# Editing a minibinder against a Cellvibrio DUF1795 domain-containing protein

Target, the DUF1795 domain-containing protein from Cellvibrio (possibly one domain of it): MVTDILNKLRFYLAVVSQAALLLFASATQATTVHLAPGLEITLPSSLALDVIPPQDQISSPVIAGVISGEPGYFIAANKVKTWEKNSVLWKRLESEIRKRSTDGEFTLNQRGHFVTRTNDKVWFHVYHYTTAEQSHQQVYFLLKDQRTTYWITLTMVEGVDINLTIPIAKALIRRARVI

Starting binder, 77 residues: MKYYKPTEEDLKRIKALKKRMIEVFAELFPGEFTPKEVKELVNDFLNALYIAPSKEQFEERFKALQELADETAKKLQ

Predicted complex (target, then binder):
């Protein structure tokens, strides 16, 4: 499950890099995106956002934030199959990061929490780690309502400041609804 | 996890930037975000200034946020 979301996100990043040239001219539109089964976000029309459709057996779309006409950050989601305590979910995620990271090392740089417009609780962690000498900074949001749990992951292209993209991601996730 | 501590002059600069960003974003997002949500978005952006690891990073982020506000204001003209 955590392994699935990490692999899905890596795949989407690779696909988005290749497809960005084809979607470069896309304009921001007001639309509702179903990021995962039962999870939707209505995108504001005033932000430079694009929706990248799934391109293989991954069934969920990805929200791409456009910076200077190019995709610069990405938001994806995955539904957690079974309800678990947050501590279990964070440990499971960190175990997956250790499997992929150089020397099993990572840094937890930030933690936070907030609520959506519908009062669903969201917690997030900001991680930094390396793989094959490539640096990664990623934000994992854990969104819960009474009976469902979602991972939402923010990633970005090299050189984009994660601390300037988190505010936009939080604003988008505040608009999330669990159906 | 030591962060650059803004000086009193820096805090005045942040206050002015906050006021400008709220004004500009409120005009960009009419009907899509509430005034409270605009303030939350701006405060989230400004948090990047309080967690800068150095004065250099603080200034780079401050400039980036000024540019964001300026570019947004140009779109409103």

The site combined a target loop, P44 to L47, with a helical face running from N163 to R175, flanked by R117 and D161. The binder met the loop with L28, F29, E32 and F33. Its second helix lay along the helical face, with E37, E40 and D44 forming salt bridges to target arginines and a lysine. From its third helix, R61 paired with target D161 and L65 touched target L164.

Every structure and binding effect described here was predicted by computation, and none was measured. The starting binder served as the first lead.

## Candidate 1: E37→R and N47→D

In the binder's second helix, E37 formed a salt bridge with target R117, and N47 grazed target Q110. In the prediction, the variant with E37→R and N47→D behaved as a severely compromised binder. It could not be placed reliably, and the lead stayed unchanged. An arginine facing R117 would turn attraction into repulsion, though neither edit was tested alone.

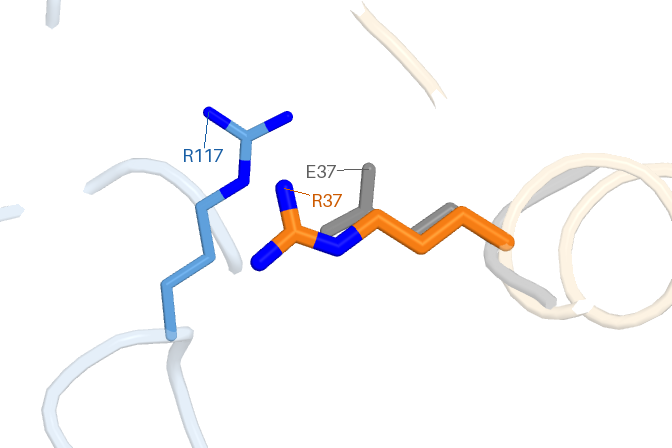
E37→R laid onto the earlier pose beside target R117, with the old side chain gray, the new one orange and the target blue. Here and below, any dashes link polar atoms that lie close in one sampled model; only those that persist from model to model count as bonds in the text.

## Candidate 2: F29→M and E32→W

Binder loop residue F29 rested against target S46 and L47. Nearby, E32 touched target P44 and hydrogen-bonded to S45 and S46, while its backbone bonded to R117 and R175. Predicted affinity after F29→M and E32→W was sharply reduced, and both were dropped.

M29 retained only target L47. W32 spread across target A30, T42, L43, P44 and R175 and kept the backbone bonds, but those to the serines vanished. Broader contact may have been a poor substitute for them, although F29→M could also have contributed.

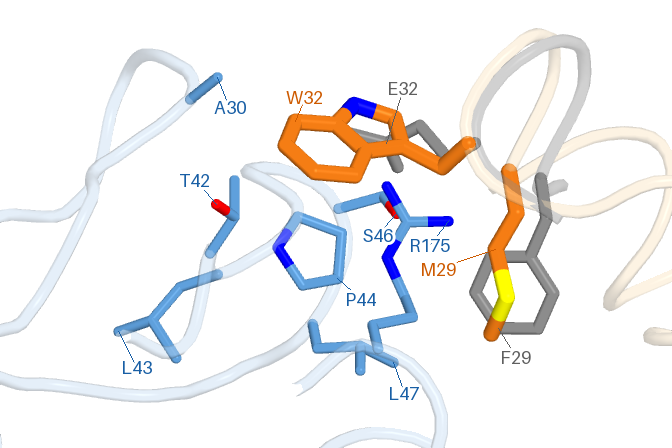
F29→M and E32→W with target A30, T42, L43, P44, S46, L47 and R175.

## Candidate 3: L28→P and F29→L

L28, at the end of the binder's first helix, touched target S46, while F29 covered S46 and L47. The modelled affinity of the L28→P, F29→L variant was higher than the current lead's, and both edits were carried forward.

P28 had no lasting target contact, and L29 only brushed target S45. Binder F25 now reached target L47, and binder T72 and L76 reached S46, while binder F33 lost target R175 and binder D44 stopped packing against K170. Smaller side chains may have let other residues approach the target loop, but neither edit could be credited separately.

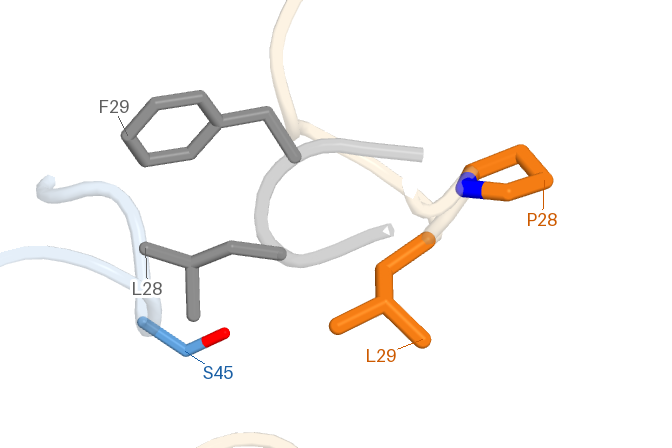
L28→P and F29→L near target S45, with the old binder laid onto the new pose.

## Candidate 4: F45→Y

F45, in the binder's second helix, sat against target P167 and I168. F45→Y was flagged for a large predicted affinity loss and was not kept.

Y45 held both contacts and added target L164, but binder F25, T72 and L76 lost touch with the target loop. Tyrosine differs only by a hydroxyl, which was probably costly to accommodate against this nonpolar patch.

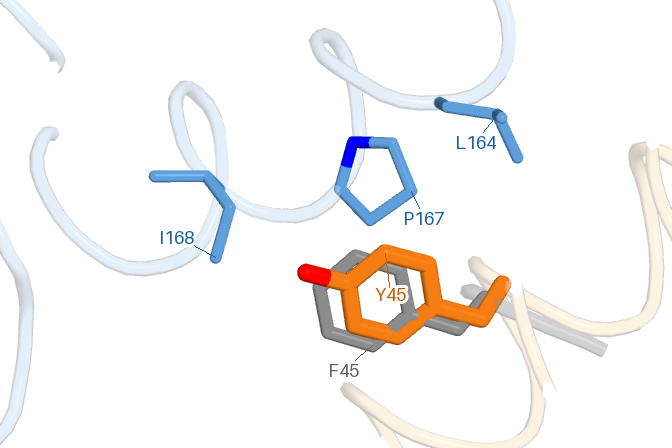
F45→Y with target L164, P167 and I168.

## Candidate 5: E32→Y

In the current lead, binder E32 still touched target P44 and hydrogen-bonded to S45 and S46. E32→Y amounted to a major downgrade to computed binding and was discarded.

Y32 bonded to the backbone of target T42 and lay against T42, P44 and R175. Binder E27 gained a hydrogen bond to target S46, and binder E37 a salt bridge to R175. These apparently could not replace the glutamate's carboxylate, which is well suited to accepting bonds from serine hydroxyls and backbone amides.

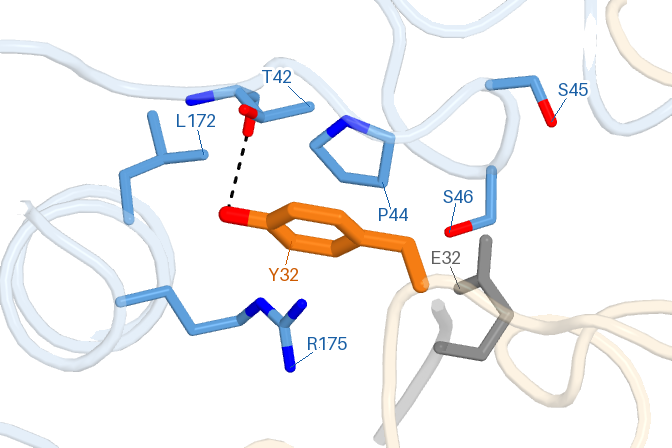
E32→Y with target T42, P44, S45, S46, L172 and R175.

## Candidate 6: E32→K and L41→R

Binder E32 engaged the target's serines, and L41 in the second helix leaned on target P167. Predicted binding after E32→K and L41→R was greatly reduced, so the current lead stood.

No dependable pose emerged. Lysine cannot accept hydrogen bonds as glutamate does, and arginine put a charge at a nonpolar contact. Either might have been enough, especially on a target surface already rich in positive charge.

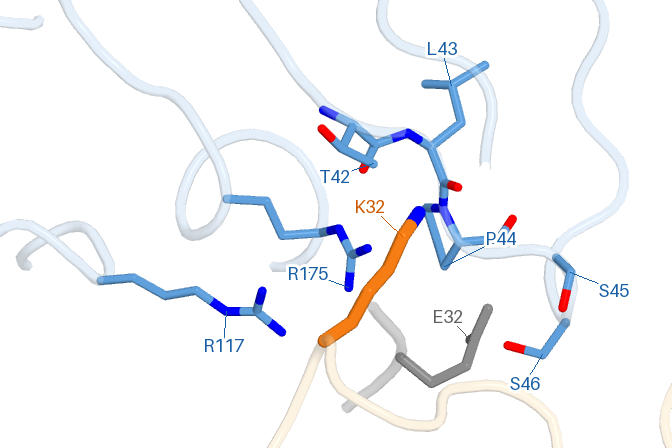
E32→K laid onto the earlier pose, near target P44, S45, S46, R117 and R175.

## Candidate 7: P28→Y

Binder P28 made no lasting contact with the target. Variant P28→Y behaved as an improved binder in the model and became the current lead, with L29 retained.

Y28 lay against target S46, and the pose shifted. Binder D44 again packed against target K170, and I51 against N163, while binder F25, T72 and L76 left the target loop. The ring may have supported the binder at S46 in a way that seated the second helix better.

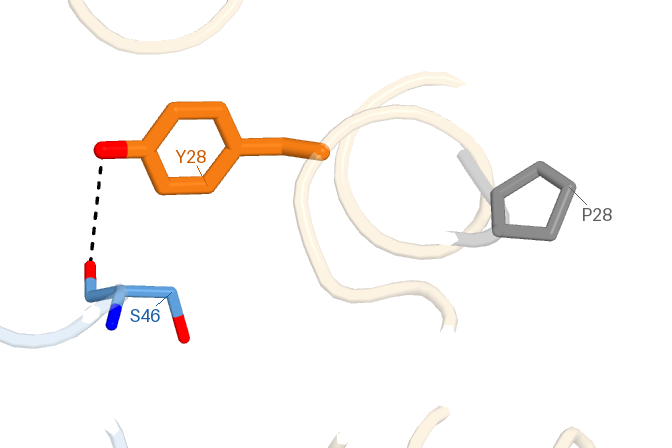
P28→Y beside target S46, with the old binder laid onto the new pose.

## Candidate 8: I22→L and N43→D

Neither I22 in the binder's first helix nor N43 in its second touched the target consistently. Predicted affinity after I22→L and N43→D was essentially unchanged, and the edits were not adopted. Both new side chains also stayed clear, which probably explained the indifference.

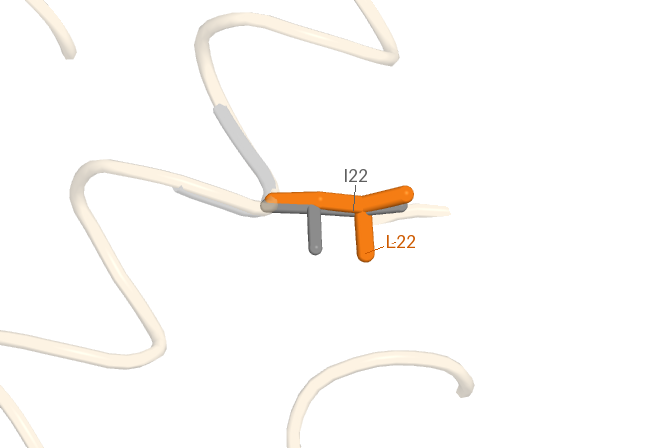
I22→L, with no target residue close enough to be drawn.

## Candidate 9: F45→Y

In the current lead, binder F45 contacted target L164 as well as P167 and I168. The F45→Y variant's computed affinity was lower than the lead's, and phenylalanine stayed.

Y45 kept P167 and I168 but lost L164. Since tyrosine had gained that contact in candidate 4 and also fared worse, the hydroxyl seemed a better explanation than the lost contact.

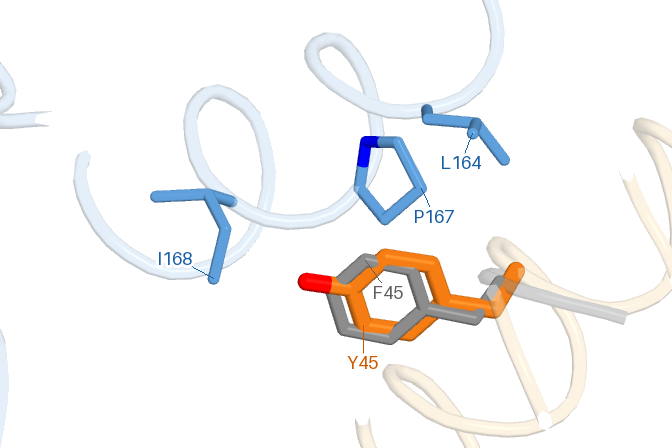
F45→Y beside target L164, P167 and I168.

## Candidate 10: E32→V and I51→V

Binder E32 bonded to target S45 and S46, and I51 in the second helix touched target N163. E32→V with I51→V drew a flag for a large predicted affinity loss, and the pair was dropped.

The variant had no trustworthy placement. Valine at 32 offered no side-chain hydrogen bonding, consistent with the earlier losses there, though shortening I51 may have added to the effect.

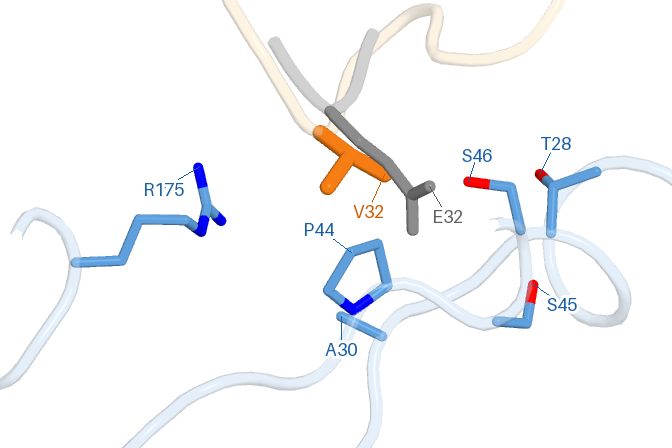
E32→V with target T28, A30, P44, S45, S46 and R175.

## Candidate 11: Y3→F and F45→K

Y3, near the binder's N-terminus, grazed target N109, while F45 covered target L164, P167 and I168. Together, Y3→F and F45→K were a steep downgrade to predicted binding and were set aside.

The binding arrangement became uncertain. A charged lysine against the nonpolar patch was the likelier cause, but the pairing left that unproven.

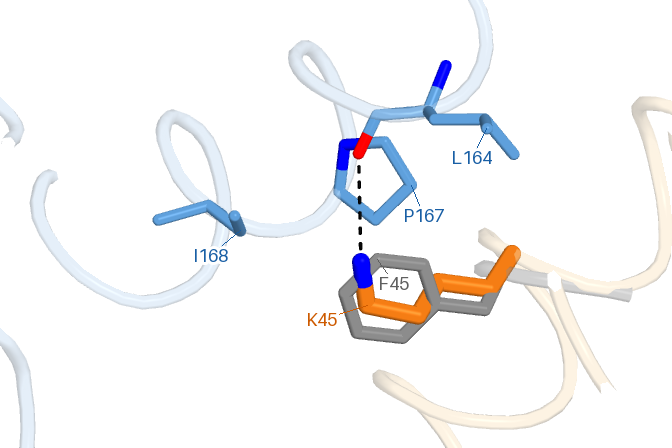
F45→K with target L164, P167 and I168.

## Candidate 12: N47→H

Binder N47, in the second helix, had no persistent target contact in the current lead. Modelled binding after N47→H was about the same, and asparagine was retained. H47 just reached target Q110, apparently too lightly to matter.

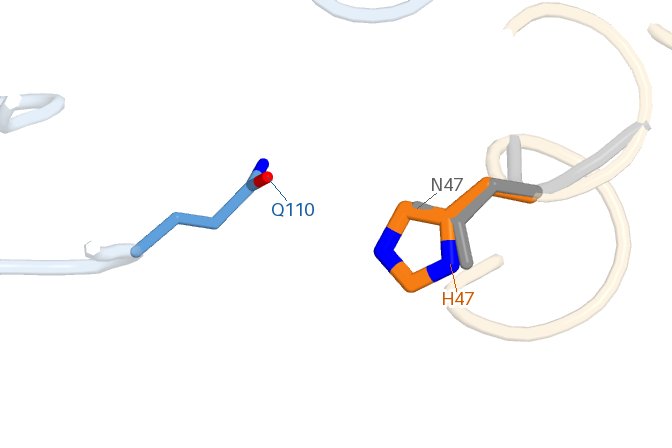
N47→H near target Q110.

## Candidate 13: K39→E and N47→H

K39 and N47, both in the binder's second helix, lacked regular contact with the target. The variant with K39→E and N47→H behaved as a binder equivalent to the current lead in the prediction, and did not replace it. H47 again skimmed target Q110. E39 found no partner, suggesting that extra negative charge offered little without a basic target residue within reach.

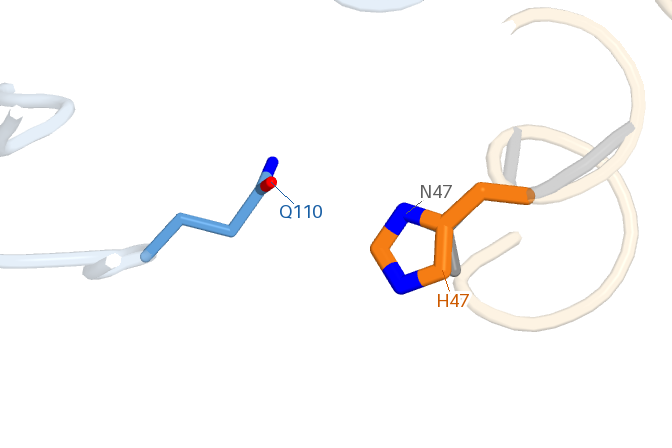
N47→H near target Q110, with the old binder laid onto the new pose.

## Candidate 14: E60→K

E60, in the binder's third helix, did not engage the target. Computed affinity after E60→K was about unchanged, and the edit was not kept. K60 also stayed out of contact, so the charge reversal probably went unfelt, even next to binder R61 at the interface.

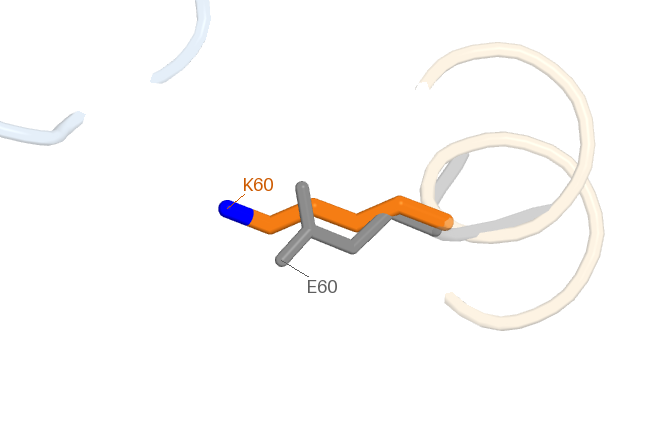
E60→K, with no target residue near enough to be drawn.

## Candidate 15: F45→Y and Q66→E

Binder F45 lay against target L164, P167 and I168, whereas Q66 in the third helix had no stable contact. Predicted affinity with F45→Y and Q66→E was lower than the current lead's, which stayed in place.

Y45 preserved the phenylalanine's contacts and E66 made none, so contacts alone did not explain the loss. The earlier results for F45→Y on its own pointed to the hydroxyl.

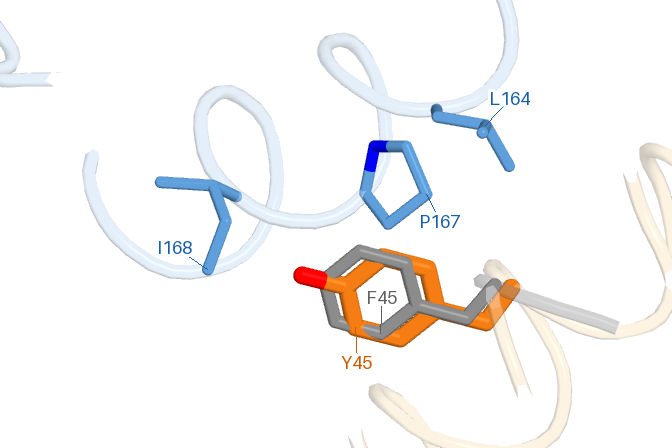
F45→Y with target L164, P167 and I168.

## Candidate 16: E32→P

Binder E32 touched target P44 and bonded to S45 and S46 through its side chain, and to R117 and R175 through its backbone. E32→P was flagged for a large loss of predicted affinity and was discarded.

P32 kept the P44 contact and the backbone bonds but lost the serines. The pose shifted: binder L29 reached target L47 and F33 reached A171 and R175, while binder D44 and I51 no longer packed against target K170 and N163. The missing carboxylate again seemed the common cause, perhaps compounded by proline's rigidity.

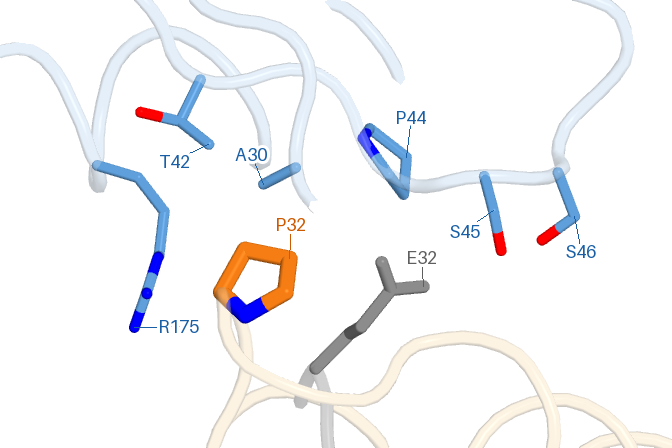
E32→P with target A30, T42, P44, S45, S46 and R175.

## The final design

The best design was candidate 7, carrying L28→Y (by way of proline) and F29→L. It was predicted to bind better than the starting binder, with a confidently modelled interface.

Final sequence: MKYYKPTEEDLKRIKALKKRMIEVFAEYLPGEFTPKEVKELVNDFLNALYIAPSKEQFEERFKALQELADETAKKLQ

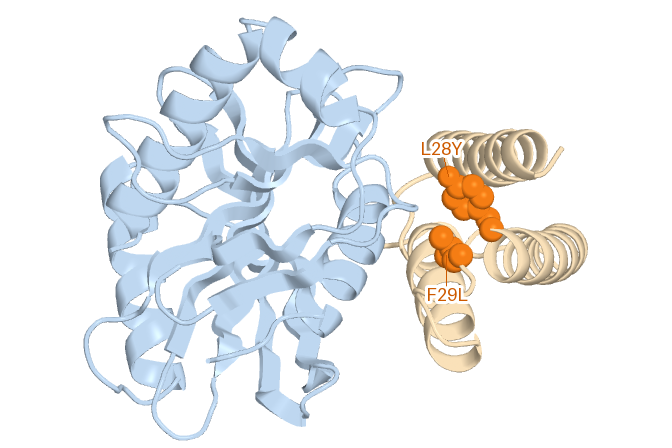
The final complex, with the target pale blue, the binder pale orange and side chains that differ from the start as orange spheres.

## What this target wants from a binder

The predictions favored glutamate at binder position 32, hydrogen-bonding to target S45 and S46. Every variant that replaced it fared far worse, including tyrosine and proline as single edits. They also favored phenylalanine at 45 against target L164, P167 and I168, where even an added hydroxyl was disfavored. Beside the target loop, the preferred combination was tyrosine at 28, resting on target S46, with leucine at 29.

Around these positions, binder E37, E40 and D44 paired with target R117, R174 and K170, and binder R61 with target D161. Nonpolar binder residues F33, L41, A48, I51 and L65 covered target P44, P167, N163 and L164. These roles rested mainly on modelled contacts, since none of these residues was edited alone.

The predictions argued against trading the serine hydrogen bonds for bulk and, less conclusively because the edits came in pairs, against positive charge at binder positions 32, 37, 41 and 45. The edits tried at peripheral positions 22, 39, 43 and 60, like histidine at 47, made little difference to predicted binding.